# Fitting a minibinder to a bacterial phosphoglycerate mutase

This site on phosphoglycerate mutase from Deinococcus ruber posed a mixed chemical problem. Hydrophobic side chains offered surface to bury, but they lay among strand backbones that needed hydrogen-bond partners and charged groups that are costly to strip of water. A binder had to accommodate all three.

Target sequence: MAALLANIHISRIISSTEVKAIETGEIIANKLSLLLIQRDGLQEHERTNLGVLSPSDFQLGMGLMFSRPSQHVFGDESADDARVRFETSLNSLMESSQEDELVVSHGTVMSLLIAHKNKLDARQLWETISMPDHFVLQWPSFKIISHMSPTSLG

Starting 63-residue minibinder: MTLEELYEALRSLPREQQERLAELLADDFIFVRAKDDGAFVPIPRAYFDEDGEFVISPSARRR

Predicted structure:
Amino acid sequence: MAALLANIHISRIISSTEVKAIETGEIIANKLSLLLIQRDGLQEHERTNLGVLSPSDFQLGMGLMFSRPSQHVFGDESADDARVRFETSLNSLMESSQEDELVVSHGTVMSLLIAHKNKLDARQLWETISMPDHFVLQWPSFKIISHMSPTSLG
Amino acid sequence: MTLEELYEALRSLPREQQERLAELLADDFIFVRAKDDGAFVPIPRAYFDEDGEFVISPSARRR
């Protein structure tokens, strides 16, 4: 709660290497007159080998990924692999950082990490995290310090 | 700056960039890490309301 009102001191915008994240970061960085820095390892769960999927095939594939997190059952990497590389990259950034950081990244990898660290259902978290909701996490444990209930429908 | 000041800056973007940002943030996360206590800032939601106004907020709007 109080963290939302605290001053933050950022001097750059960090993005994953994905084109959409770079574009998001550029819009924000240009508006704030800051530099955009890309960082490898923050990209979404790798799915480039799948081509175009119907919405139903996509949902089935995501279900398999969440139910078999150690196996390569959907996309280019397992859920566990995506989670570990995301955590590794994020920890490296946080360990080397001397100030606050604004980071543009992705829902699947963030959901996998948070669910793992807090013993939550990753599929359920992934389905809700794209809604306007927020929580405060401790670092480096990624334990949820506070979770504001989703506001009623907007 | 505060998180609210960040959102205010984004609300002042030209309409074309507001439209693009709303598309981009449908699936992406933005978070801010506070160095001293490790807090991560909530993911903002961006969209156009029923009046066509650009909204960016850490919480859902009431219907």
């Amino acid at each position: 709660m109080a963290a939302l009102l605290a001053n933050i001191h950022i001097s750059r915008i960090i993005s994953s290497t994905e084109v959409k994240a770079i574009e998001t970061g550029e819009i924000i960085a240009n508006k704030l007159s800051l530099l955009l820095i890309q960082r490898d390892g923050l990209q979404e769960h790798e799915r480039t080998n799948l081509g175009v999927l119907s919405p139903s095939d996509f949902q089935l594939g995501m279900g398999l990924m969440f139910s078999r997190p150690s196996q390569h059952v959907f996309g280019d990497e397992s859920a566990d692999d995506a989670r570990v590389r995301f955590e590794t990259s994020l920890n490296s950034l946080m360990e080397s950082s001397q100030e606050d950081e604004l980071v543009v990244s992705h829902g699947t990898v963030m959901s996998l990490l948070i669910a793992h660290k807090n013993k939550l259902d990753a599929r359920q978290l992934w389905e809700t995290i794209s809604m306007p909701d927020h929580f405060v996490l401790q670092w480096p444990s990624f334990k949820i310090i506070s979770h504001m209930s989703p506001t009623s429908l907007g | 700056m505060t998180l609210e000041e960040l959102y205010e800056a984004l609300r002042s973007l030209p309409r074309e960039q507001q439209e693009r940002l709303a598309e981009l943030l449908a699936d992406d996360f933005i978070f801010v890490r506070a160095k001293d206590d490790g807090a991560f800032v909530p993911i903002p939601r961006a969209y156009f309301d029923e009046d066509g106004e650009f909204v960016i907020s850490p919480s859902a709007r009431r219907r």

All structures and outcomes here were computed, each effect coming from a comparison of predicted interfaces rather than from measurement. Every variant was built on, and compared with, the best design so far, called the working design. Mutations always refer to the binder.

## 1. F31Y

With F31Y, in the binder's first strand, the modelled interface deteriorated. Phenylalanine had packed against target L90, V103 and M110. Tyrosine kept the backbone hydrogen bond to V103 but packed only against M110, and the binder shifted. The added hydroxyl probably suited this hydrophobic patch poorly.

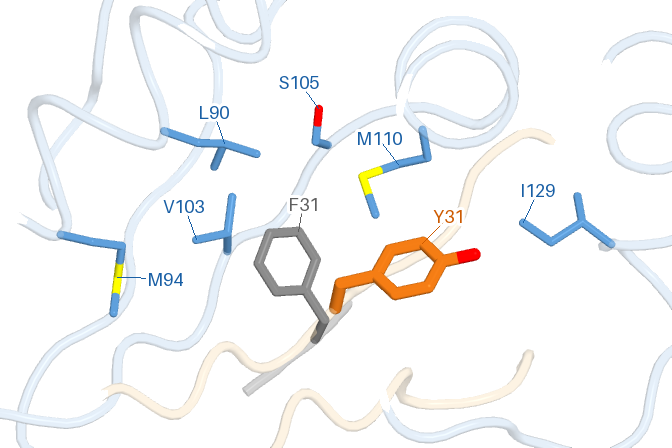
F31Y near target L90, V103 and M110, with the old side chain gray, the new one orange and target residues blue. Throughout, dashed lines are the polar contacts of just the one model drawn; the text counts only contacts that most of the models share.

## 2. L10M + K35H

L10M + K35H left predicted binding about the same. In the first helix, methionine rested against target I28, which leucine had only grazed. In the loop after the first strand, histidine kept lysine's backbone hydrogen bond to target D100 but lost its contacts with S97, Q98 and E99. Gain and loss may have cancelled, and neither mutation was kept.

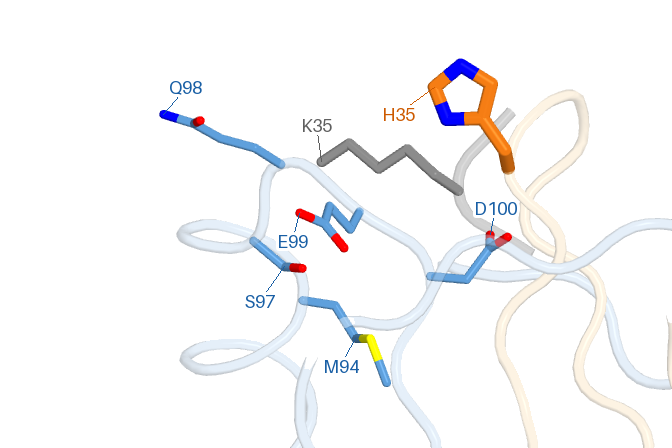
K35H beside the target loop from S97 to D100.

## 3. L10V + F40H + R63Y

This variant, L10V + F40H + R63Y, was predicted to bind far worse, and no reliable pose emerged. Binder L10 had contributed little, and terminal R63 had no lasting contact. F40, in the second strand, had lain against target L90, M94, L137, W139 and F142. Putting polar histidine there was the likeliest cause, though it was not tested alone.

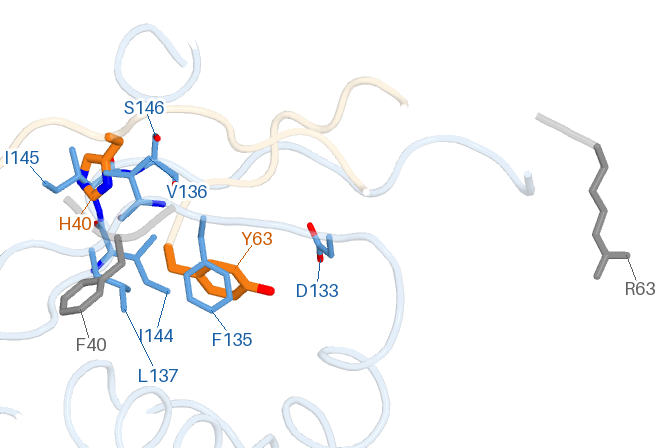
F40H and R63Y, laid onto the earlier design's pose, with target D133, F135, V136 and L137.

## 4. R33H

R33H made little difference to the modelled interface and was not retained. Like arginine, histidine in this first-strand position touched target M94 and paired with the backbone of E101. It also reached W139, while binder I30 lost target I28. Arginine's charge appeared dispensable.

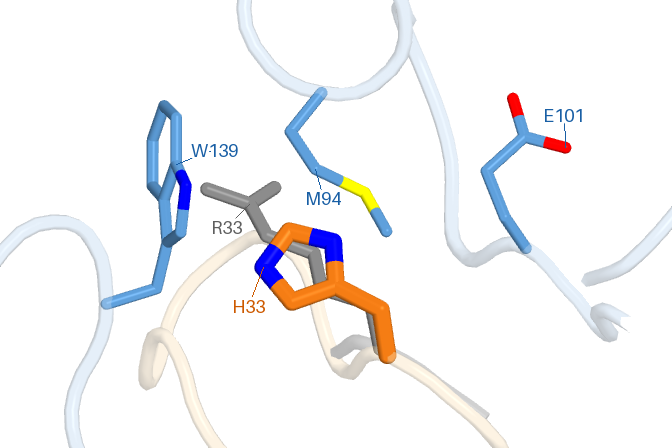
R33H with target M94, E101 and W139.

## 5. F31Y + R33K

Together, F31Y + R33K were predicted to diminish binding. The binder moved, and both positions lost their backbone bonds to the target strand. Tyrosine now lay against target L102, while lysine left M94 for I8 and a salt bridge with D100. That ion pair apparently could not replace the strand pairing and phenylalanine's packing.

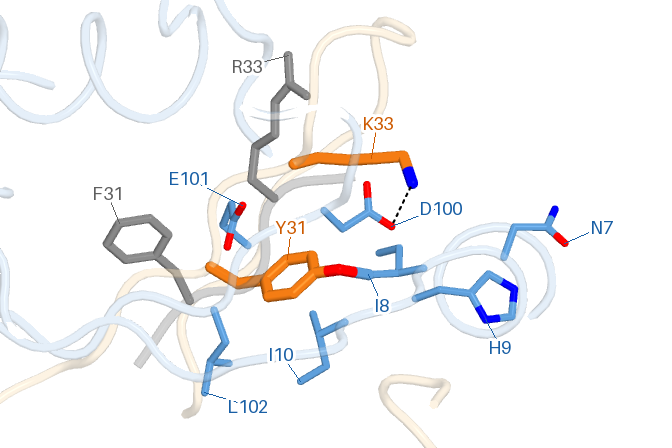
F31Y and R33K near target I8, D100 and L102.

## 6. L6I + R20E + R33K

The modelled interface deteriorated with L6I + R20E + R33K, and the pose changed. In the first helix, isoleucine added target I10 to leucine's contacts with L32 and L102. Lysine kept arginine's contacts and bonded to the backbone of target E99. In the second helix, R20E removed a salt bridge to target E23 by substituting a like charge, a plausible but unisolated cause.

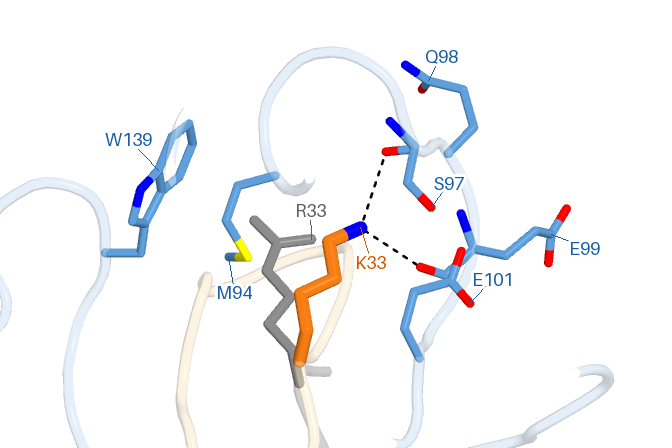
R33K among target M94, E99 and E101.

## 7. R33Y + K35R + P42L

R33Y + K35R + P42L was predicted to bind more tightly and became the working design. The mutated residues' contacts did not explain why. Tyrosine lost the hold on target M94 and E101, arginine packed only against D100, and leucine, like proline, merely skimmed the area around H134.

The binder had shifted, however, and its A39 now paired with the backbone of target L137. Proline lacks a backbone NH, so replacing it may have helped the second strand pair, though no mutation could be credited individually.

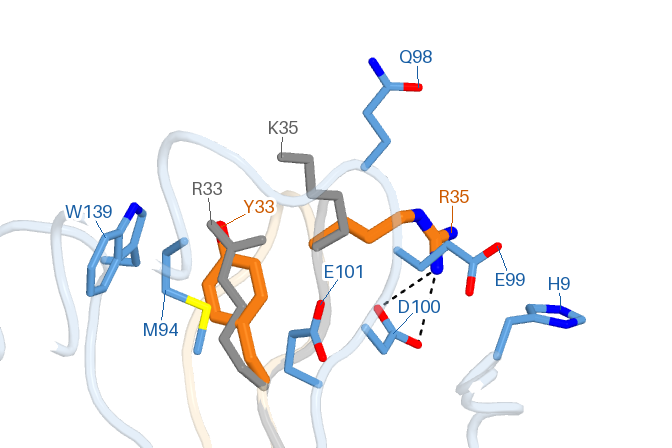
R33Y and K35R near target M94, D100 and E101.

## 8. L10F + I30L + R45M

Binding was predicted to weaken with L10F + I30L + R45M. Phenylalanine kept leucine's contact with target I28, and the new first-strand leucine gained L102 and V104. Methionine in the loop could not reproduce arginine's hydrogen bond to the backbone of target S130, and binder D27 lost its salt bridge to target K20. These polar losses may have outweighed the added packing.

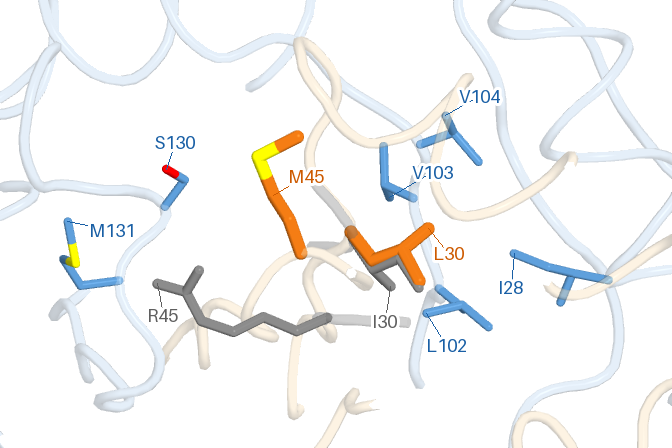
I30L and R45M with target L102, V104 and S130.

## 9. G38V + I43P

G38V + I43P, both in the second strand, left the modelled interface essentially unchanged and were set aside. Valine, like glycine, only brushed target L137 and W139. Proline kept isoleucine's contact with target S130 but lost F135 and the backbone bond to D133. A new backbone bond between binder D37 and target W139 may have compensated.

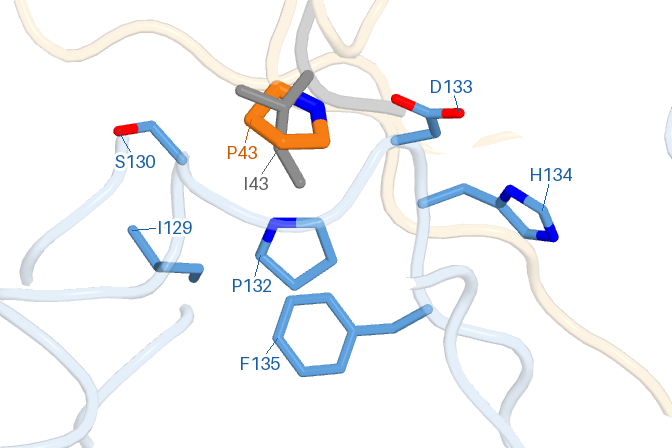
I43P near target S130, D133 and F135.

## 10. A9I

Predicted binding held steady with A9I, so alanine stayed. The larger side chain in the first helix added target L32 to the existing contact with K31, suggesting that there was room here but little to gain by filling it.

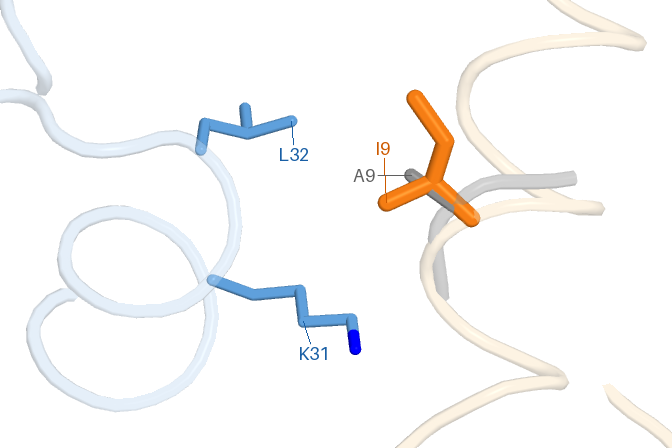
A9I against target K31 and L32.

## 11. E4K + Y33R + F40P

E4K + Y33R + F40P was predicted to bind worse. Lysine in the first helix found no steady partner where glutamate had grazed target L4 and L5. Arginine contacted target M94 and W139 and restored pairing with E101. Proline exchanged phenylalanine's contacts with target A3 and V136 for L137, while binder A39 lost its backbone bond to L137. Disruption of the second strand was a likely contributor.

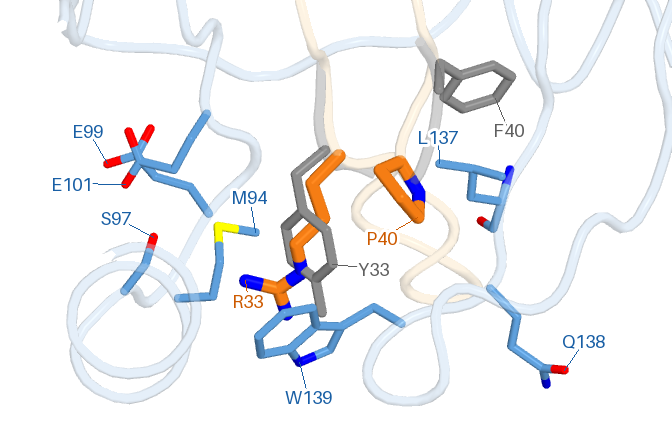
Y33R and F40P with target M94, E101, L137 and W139.

## 12. Q17N

Q17N had no appreciable effect on predicted binding and was dropped. Both amides in this second-helix position scarcely reached target I27, so shortening the side chain had little to disturb, although binder I43 lost its backbone bond to target D133.

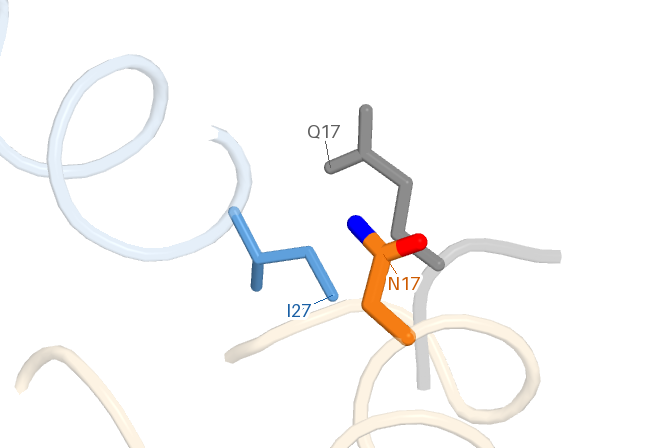
Q17N beside target I27.

## 13. L10M + V41I + A60S

With L10M + V41I + A60S, the modelled interface stayed about level, and the working design stood. Methionine preserved the contact with target I28, and position 60 in the tail remained unengaged. In the second strand, isoleucine kept valine's backbone bond to target F135 and extended its packing from M110 and L137 to I114 and F135. The patch seemed to tolerate a slightly larger aliphatic group.

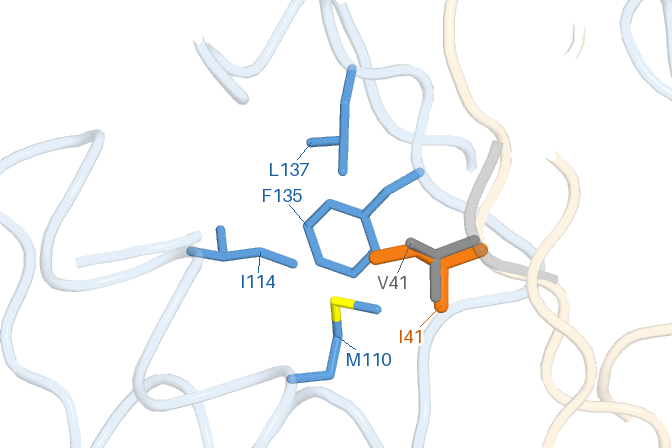
V41I among target M110, I114, F135 and L137.

## 14. F29M

F29M was predicted to boost binding and was carried forward. In the loop before the first strand, phenylalanine had leaned on target H106. Methionine instead settled against K20, A21 and V104, and binder R45 gained a hydrogen bond to the backbone of target P132. A flexible, unbranched side chain probably reached a recess that the rigid ring could not.

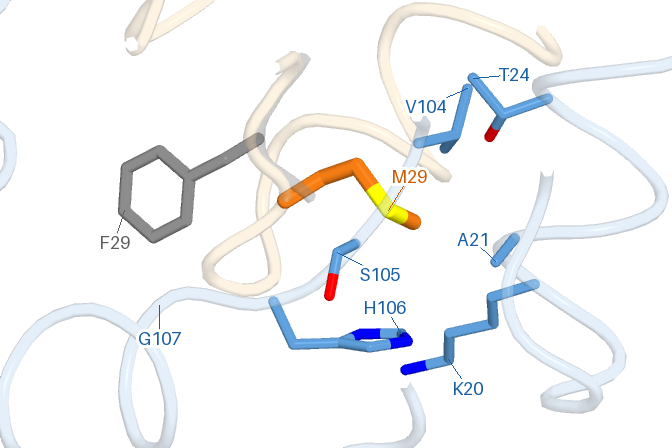
F29M with target K20, A21, V104 and H106.

## 15. V41W

The modelled interface deteriorated sharply with V41W. Valine had packed against target M110, F135 and L137 and paired with the F135 backbone. Tryptophan lost all of this and lay against H134 and V136, while binder D36 came close to the like-charged target D100. The indole was probably too bulky for the space that had accepted isoleucine.

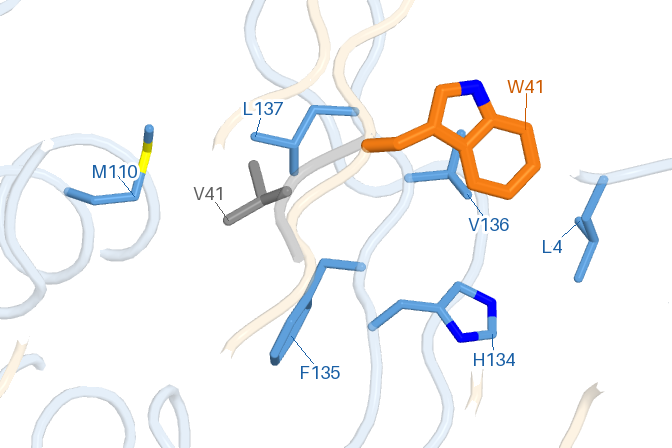
V41W near target M110 and the strand from H134 to L137.

## 16. R20F + D28L + F31E

R20F + D28L + F31E was predicted to bind more weakly, in a shifted pose. Phenylalanine at 20 packed against target E23 and I27 but forfeited the salt bridge. Leucine in the loop left target G107 for K20, A21 and H106, as binder M29 vacated its recess. Glutamate at 31 traded packing on target T24, I28 and V104 for V103, M110 and a hydrogen bond to S105. Placing a charge against hydrophobic surface and losing the ion pair may both have hurt.

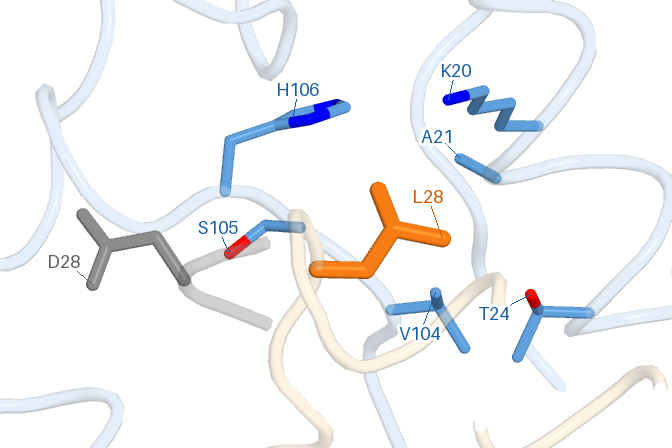
D28L, with the old binder laid onto the new pose, near target K20, A21 and H106.

## 17. Y7L + D28T

The modelled interface improved with Y7L + D28T, which became the working design. Leucine in the first helix only grazed target L4, where tyrosine had no steady contact. Aspartate had paired with target G107 but sat near the like-charged E44. As the binder shifted, threonine took over the recess at target K20, A21 and V104 and hydrogen-bonded to T24. Its methyl and hydroxyl plausibly suited this partly polar spot, though D28T was not tested alone.

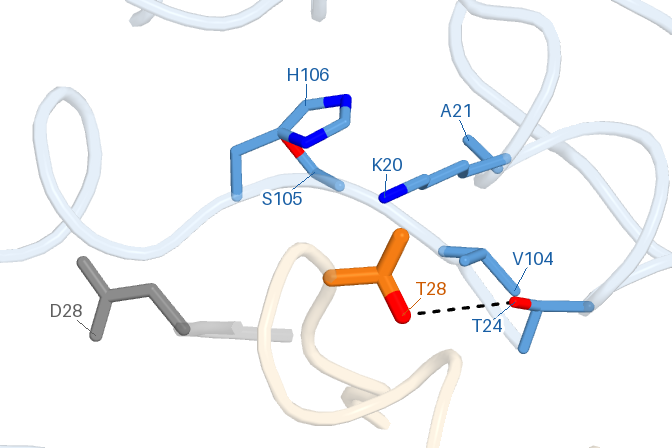
D28T, with the old binder laid onto the new pose, among target K20, A21, T24 and V104.

## 18. L42F + R62Q

L42F + R62Q was predicted to diminish binding. Position 62 in the tail was unengaged either way. Binder L42 by now occupied the patch formerly held by V41, against target M110, F135 and L137. Phenylalanine kept that packing but lost the backbone bond to F135, and binder F31 lost target F86 and S105. Aromatic bulk may again have pushed the strand out of place.

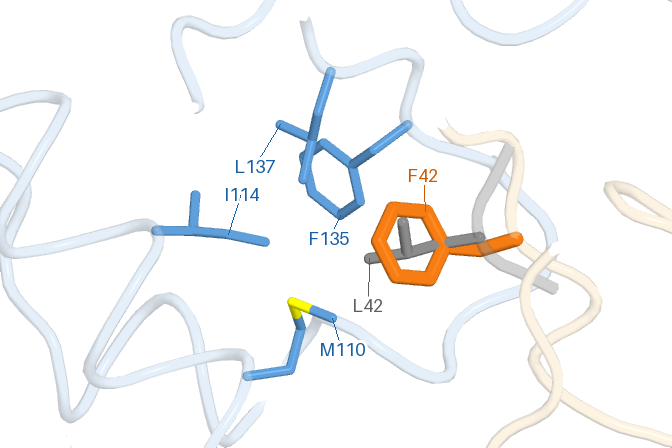
L42F against target M110, F135 and L137.

## 19. Y33K + R35K + P58E

Y33K + R35K + P58E was predicted to bind worse. Tyrosine had by now come to rest against target M94 and W139. Lysine lost W139 but gained a salt bridge to E101 and backbone contacts at L93, S97 and E99. Lysine at 35 moved arginine's hydrogen bond from target S97 to M94, and glutamate in the tail lost proline's packing on D133. The new polar bonds may not have repaid the lost packing and the cost of shedding water.

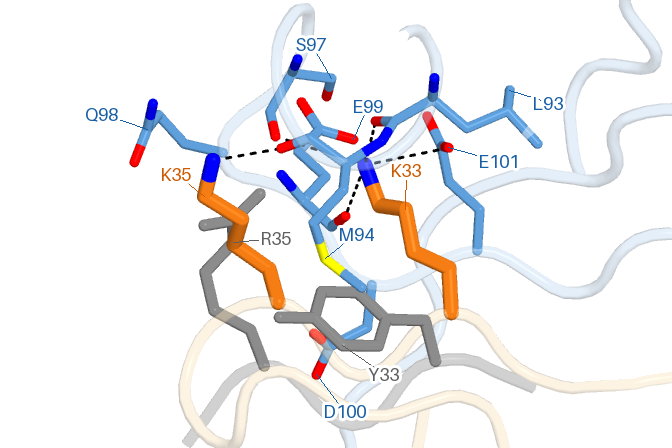
Y33K and R35K with target M94, S97, E99 and E101.

## The resulting design

The best design came from variant 17 and carried Y7L + D28T + F29M + R33Y + K35R + P42L. It was predicted to bind far better than the start, with a confidently modelled interface.

Final sequence: MTLEELLEALRSLPREQQERLAELLADTMIFVYARDDGAFVLIPRAYFDEDGEFVISPSARRR

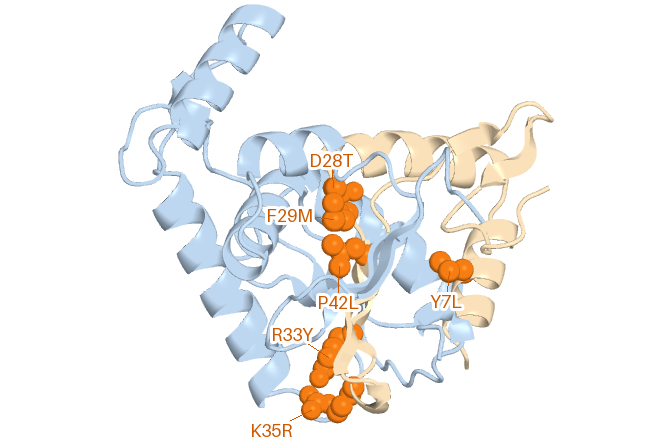
The final complex, with the target pale blue, the binder pale orange and side chains differing from the start as orange spheres.

## What this target wants

The predictions favored two binder strands that paired with the target backbone, one along E101 to S105 and the other along F135 to W139. Hydrophobic side chains anchored them: binder F31 against target F86, V103 and M110, binder F40 against target L90, M94, W139 and F142, and binder L42 against target M110, F135 and L137. Binder Y33 added an aromatic ring beside target M94 and W139, though its own contribution was never isolated.

In the binder's loop, the favored pair was a small, neutral threonine at 28, bonded to target T24, and a flexible methionine at 29, which finally lay against target H106, M110 and I129. Along the helices, binder L6, L10 and L13 covered hydrophobic surface, while binder R20 and D27 formed salt bridges with target E23 and K20, respectively.

The predictions argued against a hydroxyl on the ring at 31 and aromatic bulk at whichever position faced target M110, F135 and L137. Less directly, since these came with other mutations, they disfavored charge at 31, histidine or proline at 40, lysine at 33 and loss of the arginines at 20 and 45. Extra contacts alone were often not enough, and small changes could shift which residue filled a pocket.